Substitutions in a nanobody designed against an AraC-type DNA-binding protein

Target, an AraC-type DNA-binding protein from Dyadobacter soli: MLLNRYLQLVNNHYIDKRTVKEYADLLSVTANHLSQSIKEVSGKNALSYIADRLLTEAKSLLLYTHVDIAEIAFQLGFSDPANFGSFFKKHVGMSPLAFRKGKEK

Starting nanobody, numbered sequentially rather than by an antibody scheme: EVQLVESGGGLVRAGGSLRLSCAASLRSSPLTIKQVGWFRQDPGKEREFVAAINWKKGKKSYPDSVKGRFTISKDNARNAVYLQMNNLKPEDTAVYYCAVLTIDPEYRTKPVYWGQGTQVTVSS

Structure prediction before any mutation:
């Protein structure tokens, strides 16, 4: 139950709300309670769901549109495009540009 | 509905200054502004990030190419954003676009709205 509510909030707010605490506040629970509950039920860290939602959208924009990388960063709520690049490379293992050029999978 | 009105472009000599303005109208919309940015583009090239400001926190971001010369600022009362461009160089010549990221509490997508662009030309 808490997992489904959490995932629904992540889907609706991931551009604006990036921390587990922000979602815990929306759910009226502590960040520790939310983290423990999500890990127990799903086996994944609560923060990873937020990152995964951002990455899914980023990959879609990179593969299925011609939108510039800096513009993708902007519409995903990264105030600094360099931060988007670092985030993407950390989680995907390559830059957004390399991914767009077909290096993924 | 979001409407953006850009102004302040023009022709200036190298070393000169210009101040661009972007006024946003949200017209009876539940939308709120998340961040505002400036991008620029020459014909046939990709849009280049120039500046952004987080609306609530006021954090500003710039690429190295304009850092120290350009300043983004906002006026909450007017829903307006400004780009002060100092020490302009011929390579700053481009069409400059205002971009606004909005948050809609009812929609899952977060659309970006673009102005029509204003030409900046820097002569040597």
């Amino acid at each position: 139950m808490l997992l489904n509510r959490y995932l629904q909030l992540v889907n609706n707010h991931y551009i604006d709300k990036r921390t587990v605490k922000e979602y815990a506040d929306l759910l009226s629970v502590t960040a520790n309670h939310l983290s423990q509950s999500i890990k127990e039920v799903s086996g994944k860290n609560a923060l990873s769901y937020i990152a995964d939602r951002l990455l899914t959208e980023a990959k879609s924009l990179l593969l299925y549109t011609h939108v510039d990388i800096a513009e993708i960063a902007f519409q995903l709520g990264f105030s600094d495009p360099a931060n988007f690049g670092s985030f993407f490379k950390k989680h995907v293992g390559m830059s957004p540009l390399a991914f767009r050029k077909g290096k993924e999978k | 509905e979001v409407q953006l009105v850009e102004s302040g472009g023009g022709l200036v000599r190298a070393g000169g200054s210009l101040r661009l303005s972007c006024a946003a109208s949200l017209r009876s919309s539940p939308l709120t502004i998340k961040q505002v940015g400036w991008f620029r583009q020459d014909p046939g090239k990709e849009r280049e990030f120039v500046a952004a400001i987080n609306w609530k926190k006021g954090k500003k971001s710039y690429p190295d190419s304009v850092k120290g010369r350009f300043t983004i600022s906002k006026d909450n009362a007017r829903n307006a954003v400004y780009l002060q461009m100092n020490n302009l160089k011929p390579e700053d010549t481009a069409v400059y676009y205002c971009a606004v990221l909005t948050i809609d509490p009812e929609y899952r997508t977060k659309p970006v709205y673009w102005g029509q662009g204003t030409q900046v030309t820097v002569s040597s």

All structures and effects below came from comparing computed models, and none was measured.

Mutant 1. Compared with the starting nanobody, the first template, G37T/L101W/I103L/R108K was predicted to be strongly negative for binding. In the template, Leu101 of CDR3 had rested on the target's Phe74 and Gln75, and Ile103 on its Asp16, while Gly37 and Arg108 had only grazed its Phe74 and Asn12, respectively. The mutant could not be placed reliably. Added bulk near Phe74 may have interfered, but no substitution could be singled out.

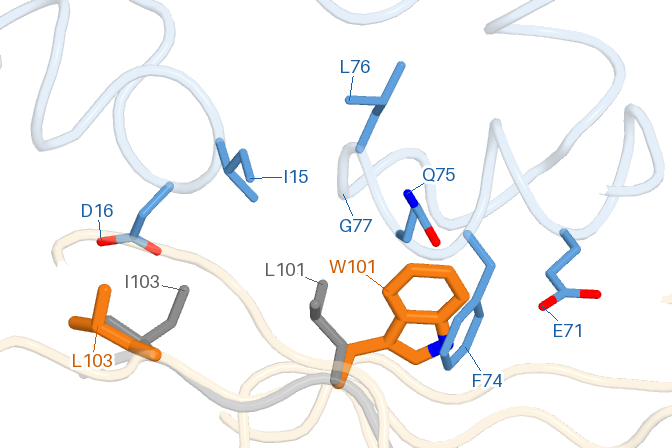
L101W/I103L laid onto the template's pose near target Asp16, Phe74 and Gln75, with old side chains gray, new ones orange and target residues blue. In every panel, a dashed line is a polar contact in that particular model; the text counts only contacts that most of the models share.

Mutant 2. The predicted verdict on L31I/Y107F was improved binding. Position 31 in CDR1 made no lasting contact with either side chain. Tyr107 in CDR3 had made none either, but Phe107 settled against the target's helical Asn12 and His13. Losing the hydroxyl may have helped the ring lie there, although the substitutions were not tested separately. This mutant became the template.

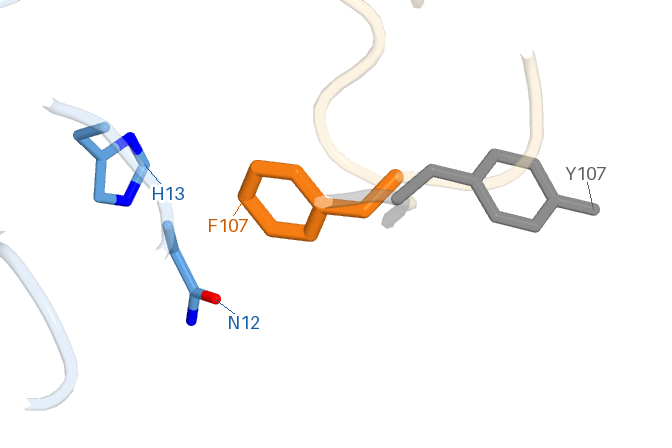
Y107F beside target Asn12 and His13.

Mutant 3. Once K34D/L101V was made, the modelled interaction was severely undermined, and no dependable pose remained. Lys34 in CDR1 had formed a salt bridge with the target's Asp16, so aspartate probably replaced attraction with repulsion. The shorter Val101 may also have covered the target's Phe74 and Gln75 less well than leucine had.

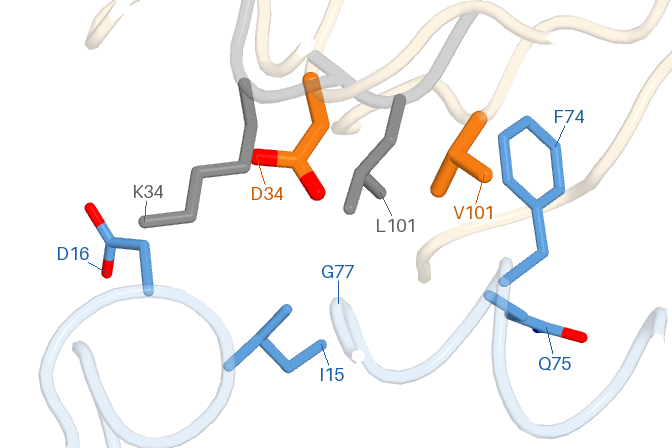
K34D/L101V near target Asp16, Phe74 and Gln75.

Mutant 4. V100F/L101R/I103V/F107I, all in CDR3, weakened predicted binding. Arg101 still lay against the target's Phe74 and Gln75 and formed a salt bridge with its Asp16, but the binder's Lys34 lost its own bridge to that residue. The binder's Gln35 also lost its hydrogen bond to the Phe74 backbone. Val103 scarcely reached Asp16, Ile107 left Asn12 and His13, and Phe100 remained as marginal as valine had been. The new charge pair apparently did not repay these losses.

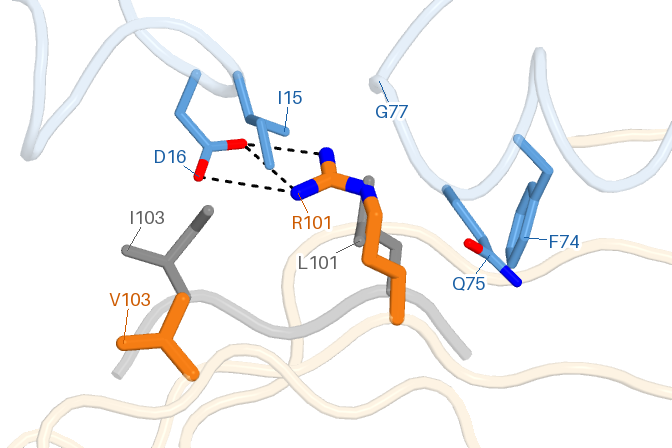
L101R/I103V near target Asp16, Phe74 and Gln75.

Mutant 5. Against the template, G37D was computed to be strongly negative for binding. Gly37 in CDR1 had sat just within reach of the target's Phe74, and this substitution alone left the nanobody without a credible pose. A carboxylate there would probably have been shielded from water beside a nonpolar ring, with no partner to offset its charge.

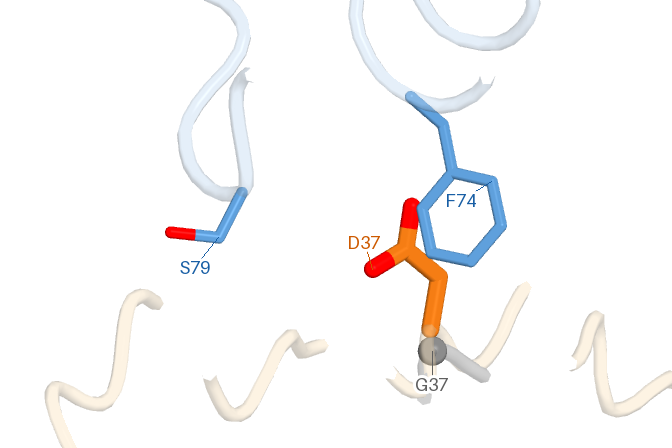
G37D laid onto the template's pose beside target Phe74 and Ser79.

Mutant 6. The modelled verdict on K110Y was improved binding. Lys110 in CDR3 had found no stable partner, whereas tyrosine hydrogen-bonded to the backbone of the target's Asn12 and lay against Ile15 and Asp16 in the adjoining loop. The binder's Arg108 took over from Phe107 in contacting Asn12. A broad ring bearing a hydroxyl seemed well suited to this partly nonpolar, partly polar patch, and K110Y was kept in the template.

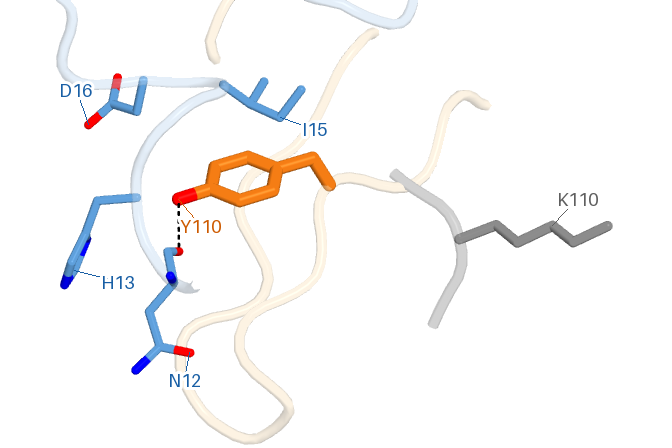
K110Y near target Asn12, His13, Ile15 and Asp16, with the old binder laid onto the new pose.

Mutant 7. With G37V/L101Y in place, the predicted interaction was undermined. Val37 pressed more fully against the target's Phe74 than glycine had, and Tyr101 covered both Phe74 and Gln75. The binder's Phe49 and Ala52 also met Phe74. However, its Gln35 lost the hydrogen bond to the Phe74 backbone and its Lys34 lost the salt bridge to Asp16. The larger side chains may have shifted the fit at the expense of these polar contacts.

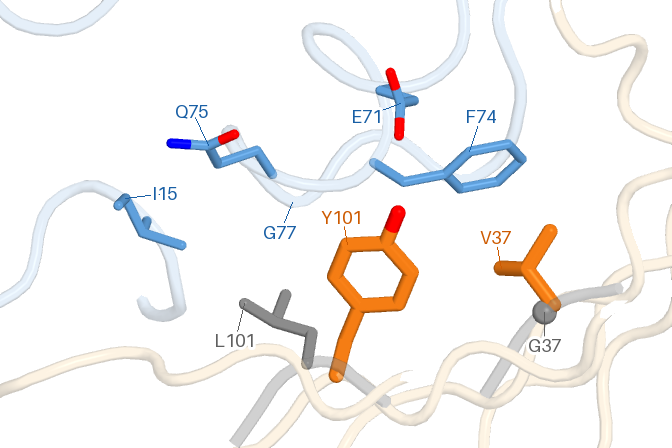
G37V/L101Y around target Phe74 and Gln75.

Mutant 8. Q35P/V36L/L101P/Y110G greatly weakened computed binding, leaving no trustworthy pose. Gln35 in CDR1 had bonded to the backbone of the target's Phe74 and contacted its Gly77 and Ser79, while Val36 had only brushed Phe74. Proline could not donate that hydrogen bond, and prolines at 35 and 101 may have distorted the binder's backbone. Gly110 also removed the ring that had met the target's Ile15 and Asp16. Any of these changes could have contributed.

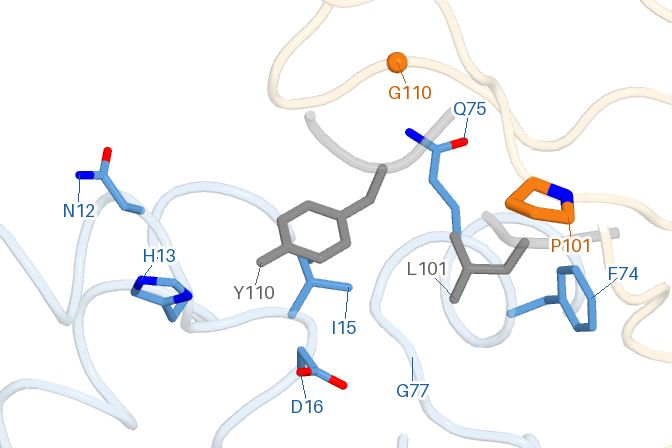
L101P/Y110G laid onto the template's pose near target Asn12, Ile15, Asp16 and Phe74.

Mutant 9. Relative to the template, L101F/Y110H was predicted to be strongly negative for binding, and no convincing complex emerged. Phenylalanine may have fitted the target's Phe74 less well than the more flexible leucine. Histidine, though aromatic, was shorter than tyrosine and perhaps unable to reproduce its bond to the target's Asn12 backbone. The two effects could not be separated.

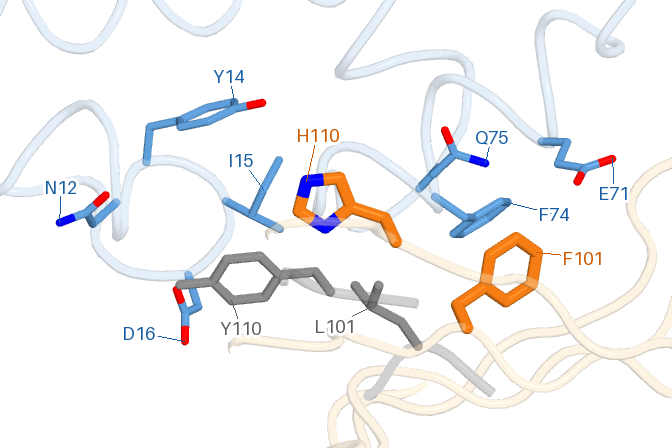
L101F/Y110H near target Asn12, Ile15, Asp16 and Phe74.

Mutant 10. The computed verdict on Y110R was reduced binding. Arginine kept none of tyrosine's contacts with the target's Asn12, Ile15 and Asp16, and the binder's Phe107 returned to Asn12 in place of Arg108. Like the original lysine, Arg110 found no steady partner, suggesting that a positive charge at this position could not exploit the acidic Asp16.

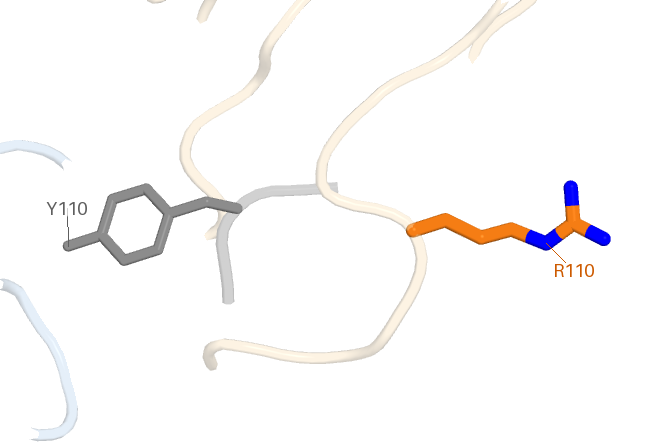
Y110R, with the old binder laid onto the new pose and no target residue close enough to be drawn.

Mutant 11. Once K34H/S61G/L101Y/I103R was made, the predicted interaction was badly undermined. His34 gave up the salt bridge to the target's Asp16, and Gly61 in CDR2 retained only faint contact with its Asp80. Tyr101 lay against Phe74 and Gln75, while Arg103 exchanged contact with Asp16 for a bond to the Asn12 backbone. In the binder's framework, Phe39 left the target's Ala70, Glu46 left its Asp68, and Arg47 lost its backbone hydrogen bond to Asp68. These distant losses suggested that the whole nanobody had shifted.

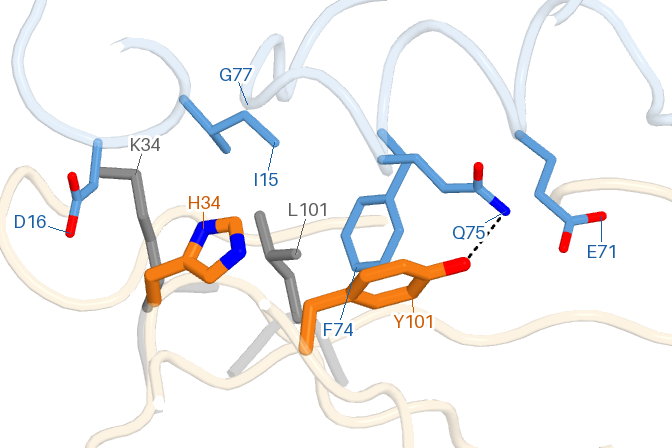
K34H/L101Y near target Ile15, Asp16, Phe74 and Gln75.

Mutant 12. S61Y/V112T had no appreciable effect on predicted binding. Tyr61 extended serine's contact with the target's Asp80 to Ser79, which also gained a hydrogen bond from the binder's Gln35. Thr112 in CDR3, similar in shape to valine but more polar, kept the target's Phe74 and lost its Gln75. The gains and the loss may have cancelled, and the template was retained.

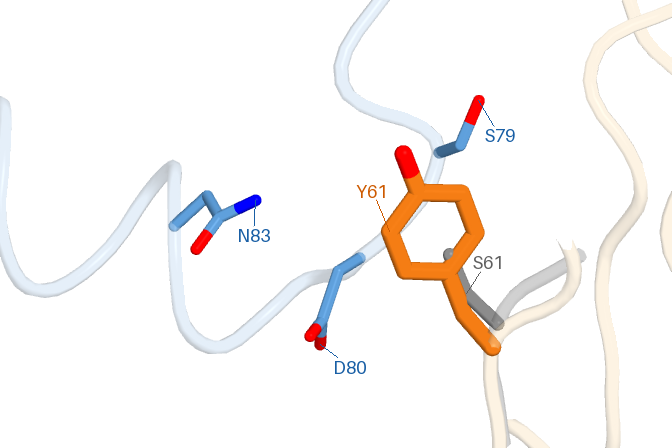
S61Y beside target Ser79, Asp80 and Asn83.

Mutant 13. Set against the template, V36F/G37S/S61E/V112G was computed to be strongly negative for binding. Ser37 gained contact with the target's Phe74, but Phe36 made no lasting contact and Gly112 lost most of valine's hold on Phe74 and Gln75. Glu61 only skimmed the target's Asp80, possibly because the like charges repelled. The binder's Gln35 abandoned Phe74 and Gly77, bonding to Ser79 instead. Disruption around Phe74 was a plausible cause, though no single substitution could be blamed.

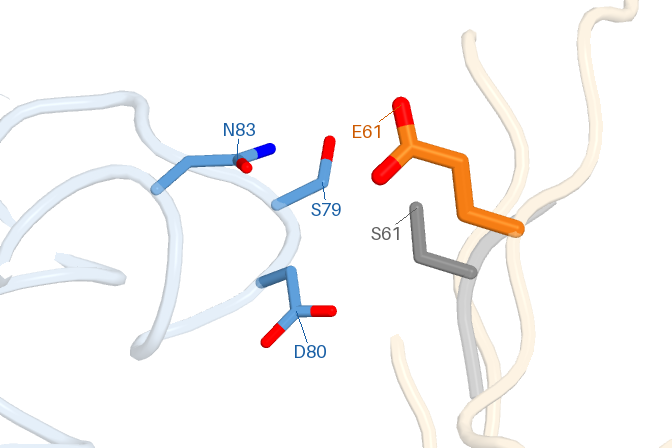
S61E beside target Ser79, Asp80 and Asn83.

Mutant 14. The predicted verdict on Q35H/A52T was reduced binding. His35 preserved glutamine's packing against the target's Phe74, Gly77 and Ser79, but its hydrogen bond went to the backbone of Gly77 instead of Phe74. Thr52 in CDR2 kept alanine's contact with Ser79, bonded to its backbone and reached Phe74. These apparent gains left the decline poorly explained, although the original bond to Phe74 may have been especially valuable.

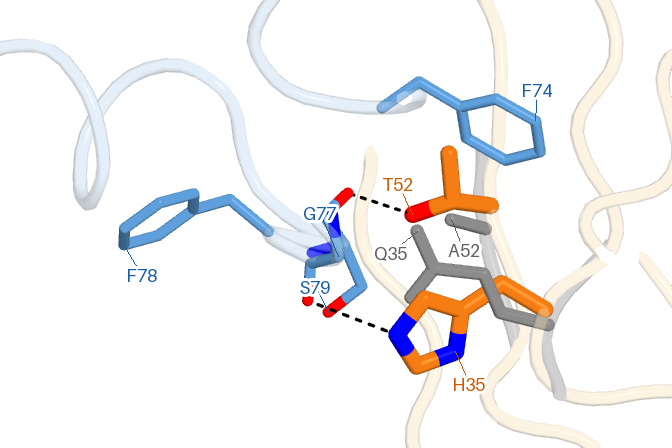
Q35H/A52T beside target Phe74, Gly77, Phe78 and Ser79.

Mutant 15. Once K34L/K57D/I103V/P111A was made, the modelled interaction was strengthened. Leu34 lay against the target's Asp16 without lysine's salt bridge, and Val103 withdrew from Asp16. Positions 57 in CDR2 and 111 in CDR3 had no stable contacts before or after. Elsewhere, the binder's Arg108 gained hydrogen bonds to the target's His13 and Asn12 backbone, and its Gln35 bonded to Ser79. CDR3 may have settled more favorably, but no substitution could be credited alone. All four entered the template.

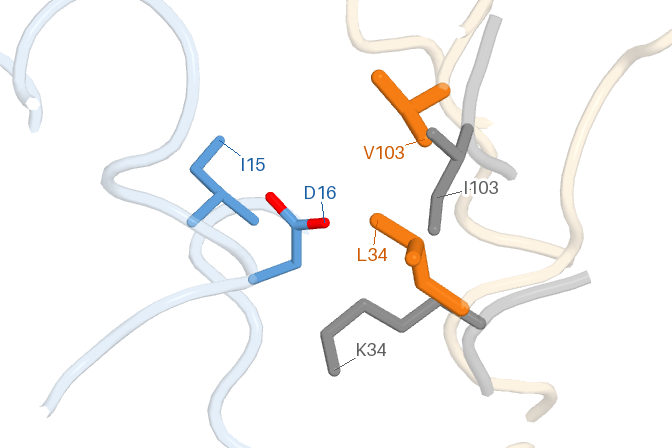
K34L/I103V near target Ile15 and Asp16.

Mutant 16. V100A left predicted binding essentially unchanged. Valine and alanine at this CDR3 position both made only glancing contact with the target's Phe74, so trimming the side chain probably removed little from the interface. The substitution was not carried forward.

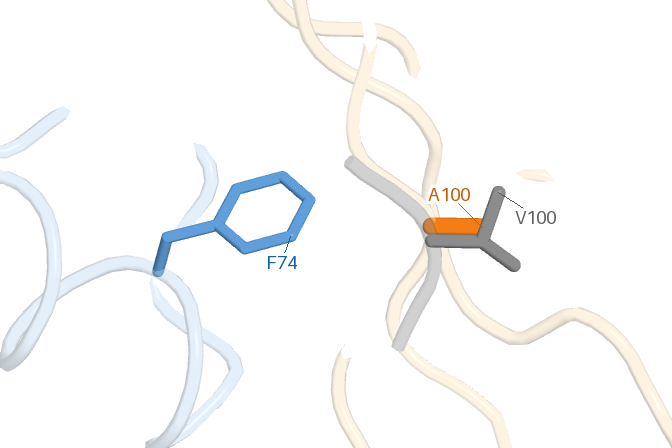
V100A beside target Phe74.

Mutant 17. Compared with the template, Y110N was computed to be negative for binding. By this stage Tyr110 lay across the target's Asn12, His13, Ile15 and Asp16, hydrogen-bonding to Asp16 and to the backbone of Asn12 and His13. Asparagine retained only the contact with Ile15. Although capable of hydrogen bonding, it apparently lacked the reach and surface to span the patch.

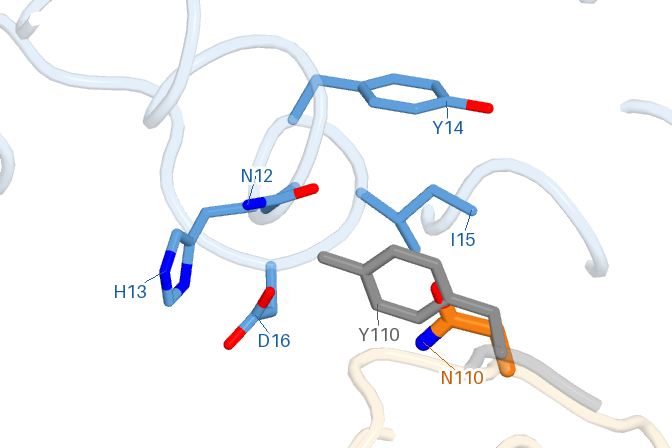
Y110N near target Asn12, His13, Ile15 and Asp16.

Mutant 18. The modelled verdict on N54T/S61G, both in CDR2, was essentially unchanged binding. Thr54 grazed the target's Ser79 as asparagine had, and Gly61 loosened serine's contact with Ser79 and Asp80. The binder's Gln35 and Arg47 lost hydrogen bonds to Ser79 and Asp68, respectively, while its Ala52 gained contact with Phe74. This edge of the interface seemed tolerant, and the template stood.

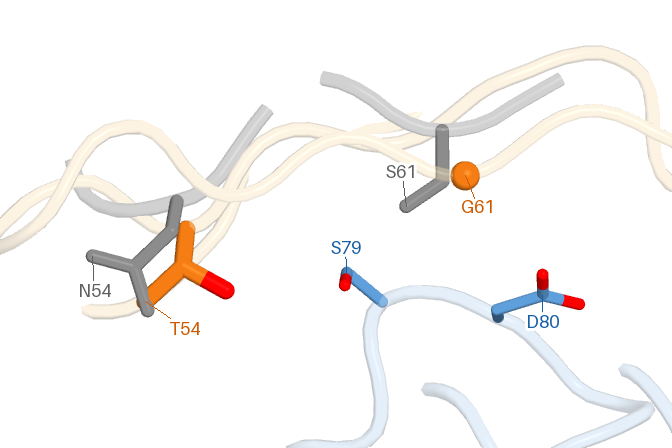
N54T/S61G beside target Ser79 and Asp80.

The best design was therefore mutant 15, which carried L31I/K34L/K57D/I103V/Y107F/K110Y/P111A. It had a confidently modelled interface and was predicted to bind far better than the starting nanobody.

Final sequence: EVQLVESGGGLVRAGGSLRLSCAASLRSSPITILQVGWFRQDPGKEREFVAAINWKDGKKSYPDSVKGRFTISKDNARNAVYLQMNNLKPEDTAVYYCAVLTVDPEFRTYAVYWGQGTQVTVSS

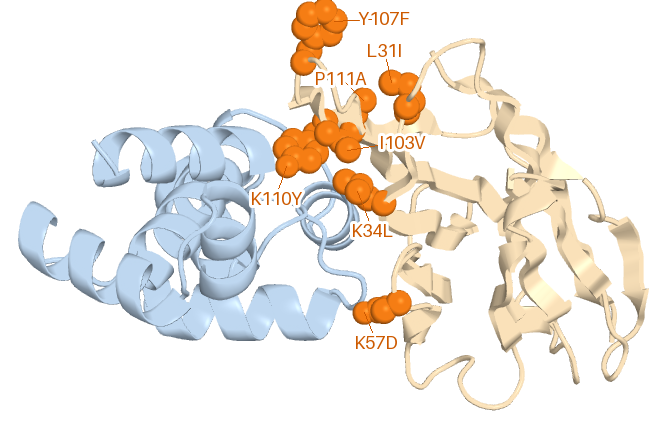
The whole final complex, with the target pale blue, the binder pale orange and the side chains that differ from the start as orange spheres.

The predictions favored a close, largely nonpolar fit around the target's helical Phe74 and Gln75, supplied by the binder's Phe39, Ala99, Leu101 and Val112, with Gln35 bonding to the Phe74 backbone. Every mutant that replaced Leu101, Gln35 or Gly37 fared worse, although only G37D was tested alone. The binder's framework completed this face, with Phe39 and Trp114 against the target's Glu71, Arg47 bonded to its Asp68 and Phe49 against its Pro81.

At the target's Asn12 to Asp16 segment, the models favored a long aromatic side chain able to hydrogen-bond. Tyrosine at binder position 110 outperformed lysine, arginine and asparagine in direct comparisons. Arg108 supported it in the final design, bonding to Asn12 and His13 and forming a salt bridge with Asp16, while position 34 accepted an uncharged leucine. Binder positions 54, 61 and 100 tolerated some variation without predicted gain. The changes to avoid, on these predictions, were a negative charge at 37 and loss of Tyr110, and, less certainly, acidic residues facing the target's Asp16 or Asp80, prolines at contact positions, and extra bulk that displaced Gln35 from Phe74.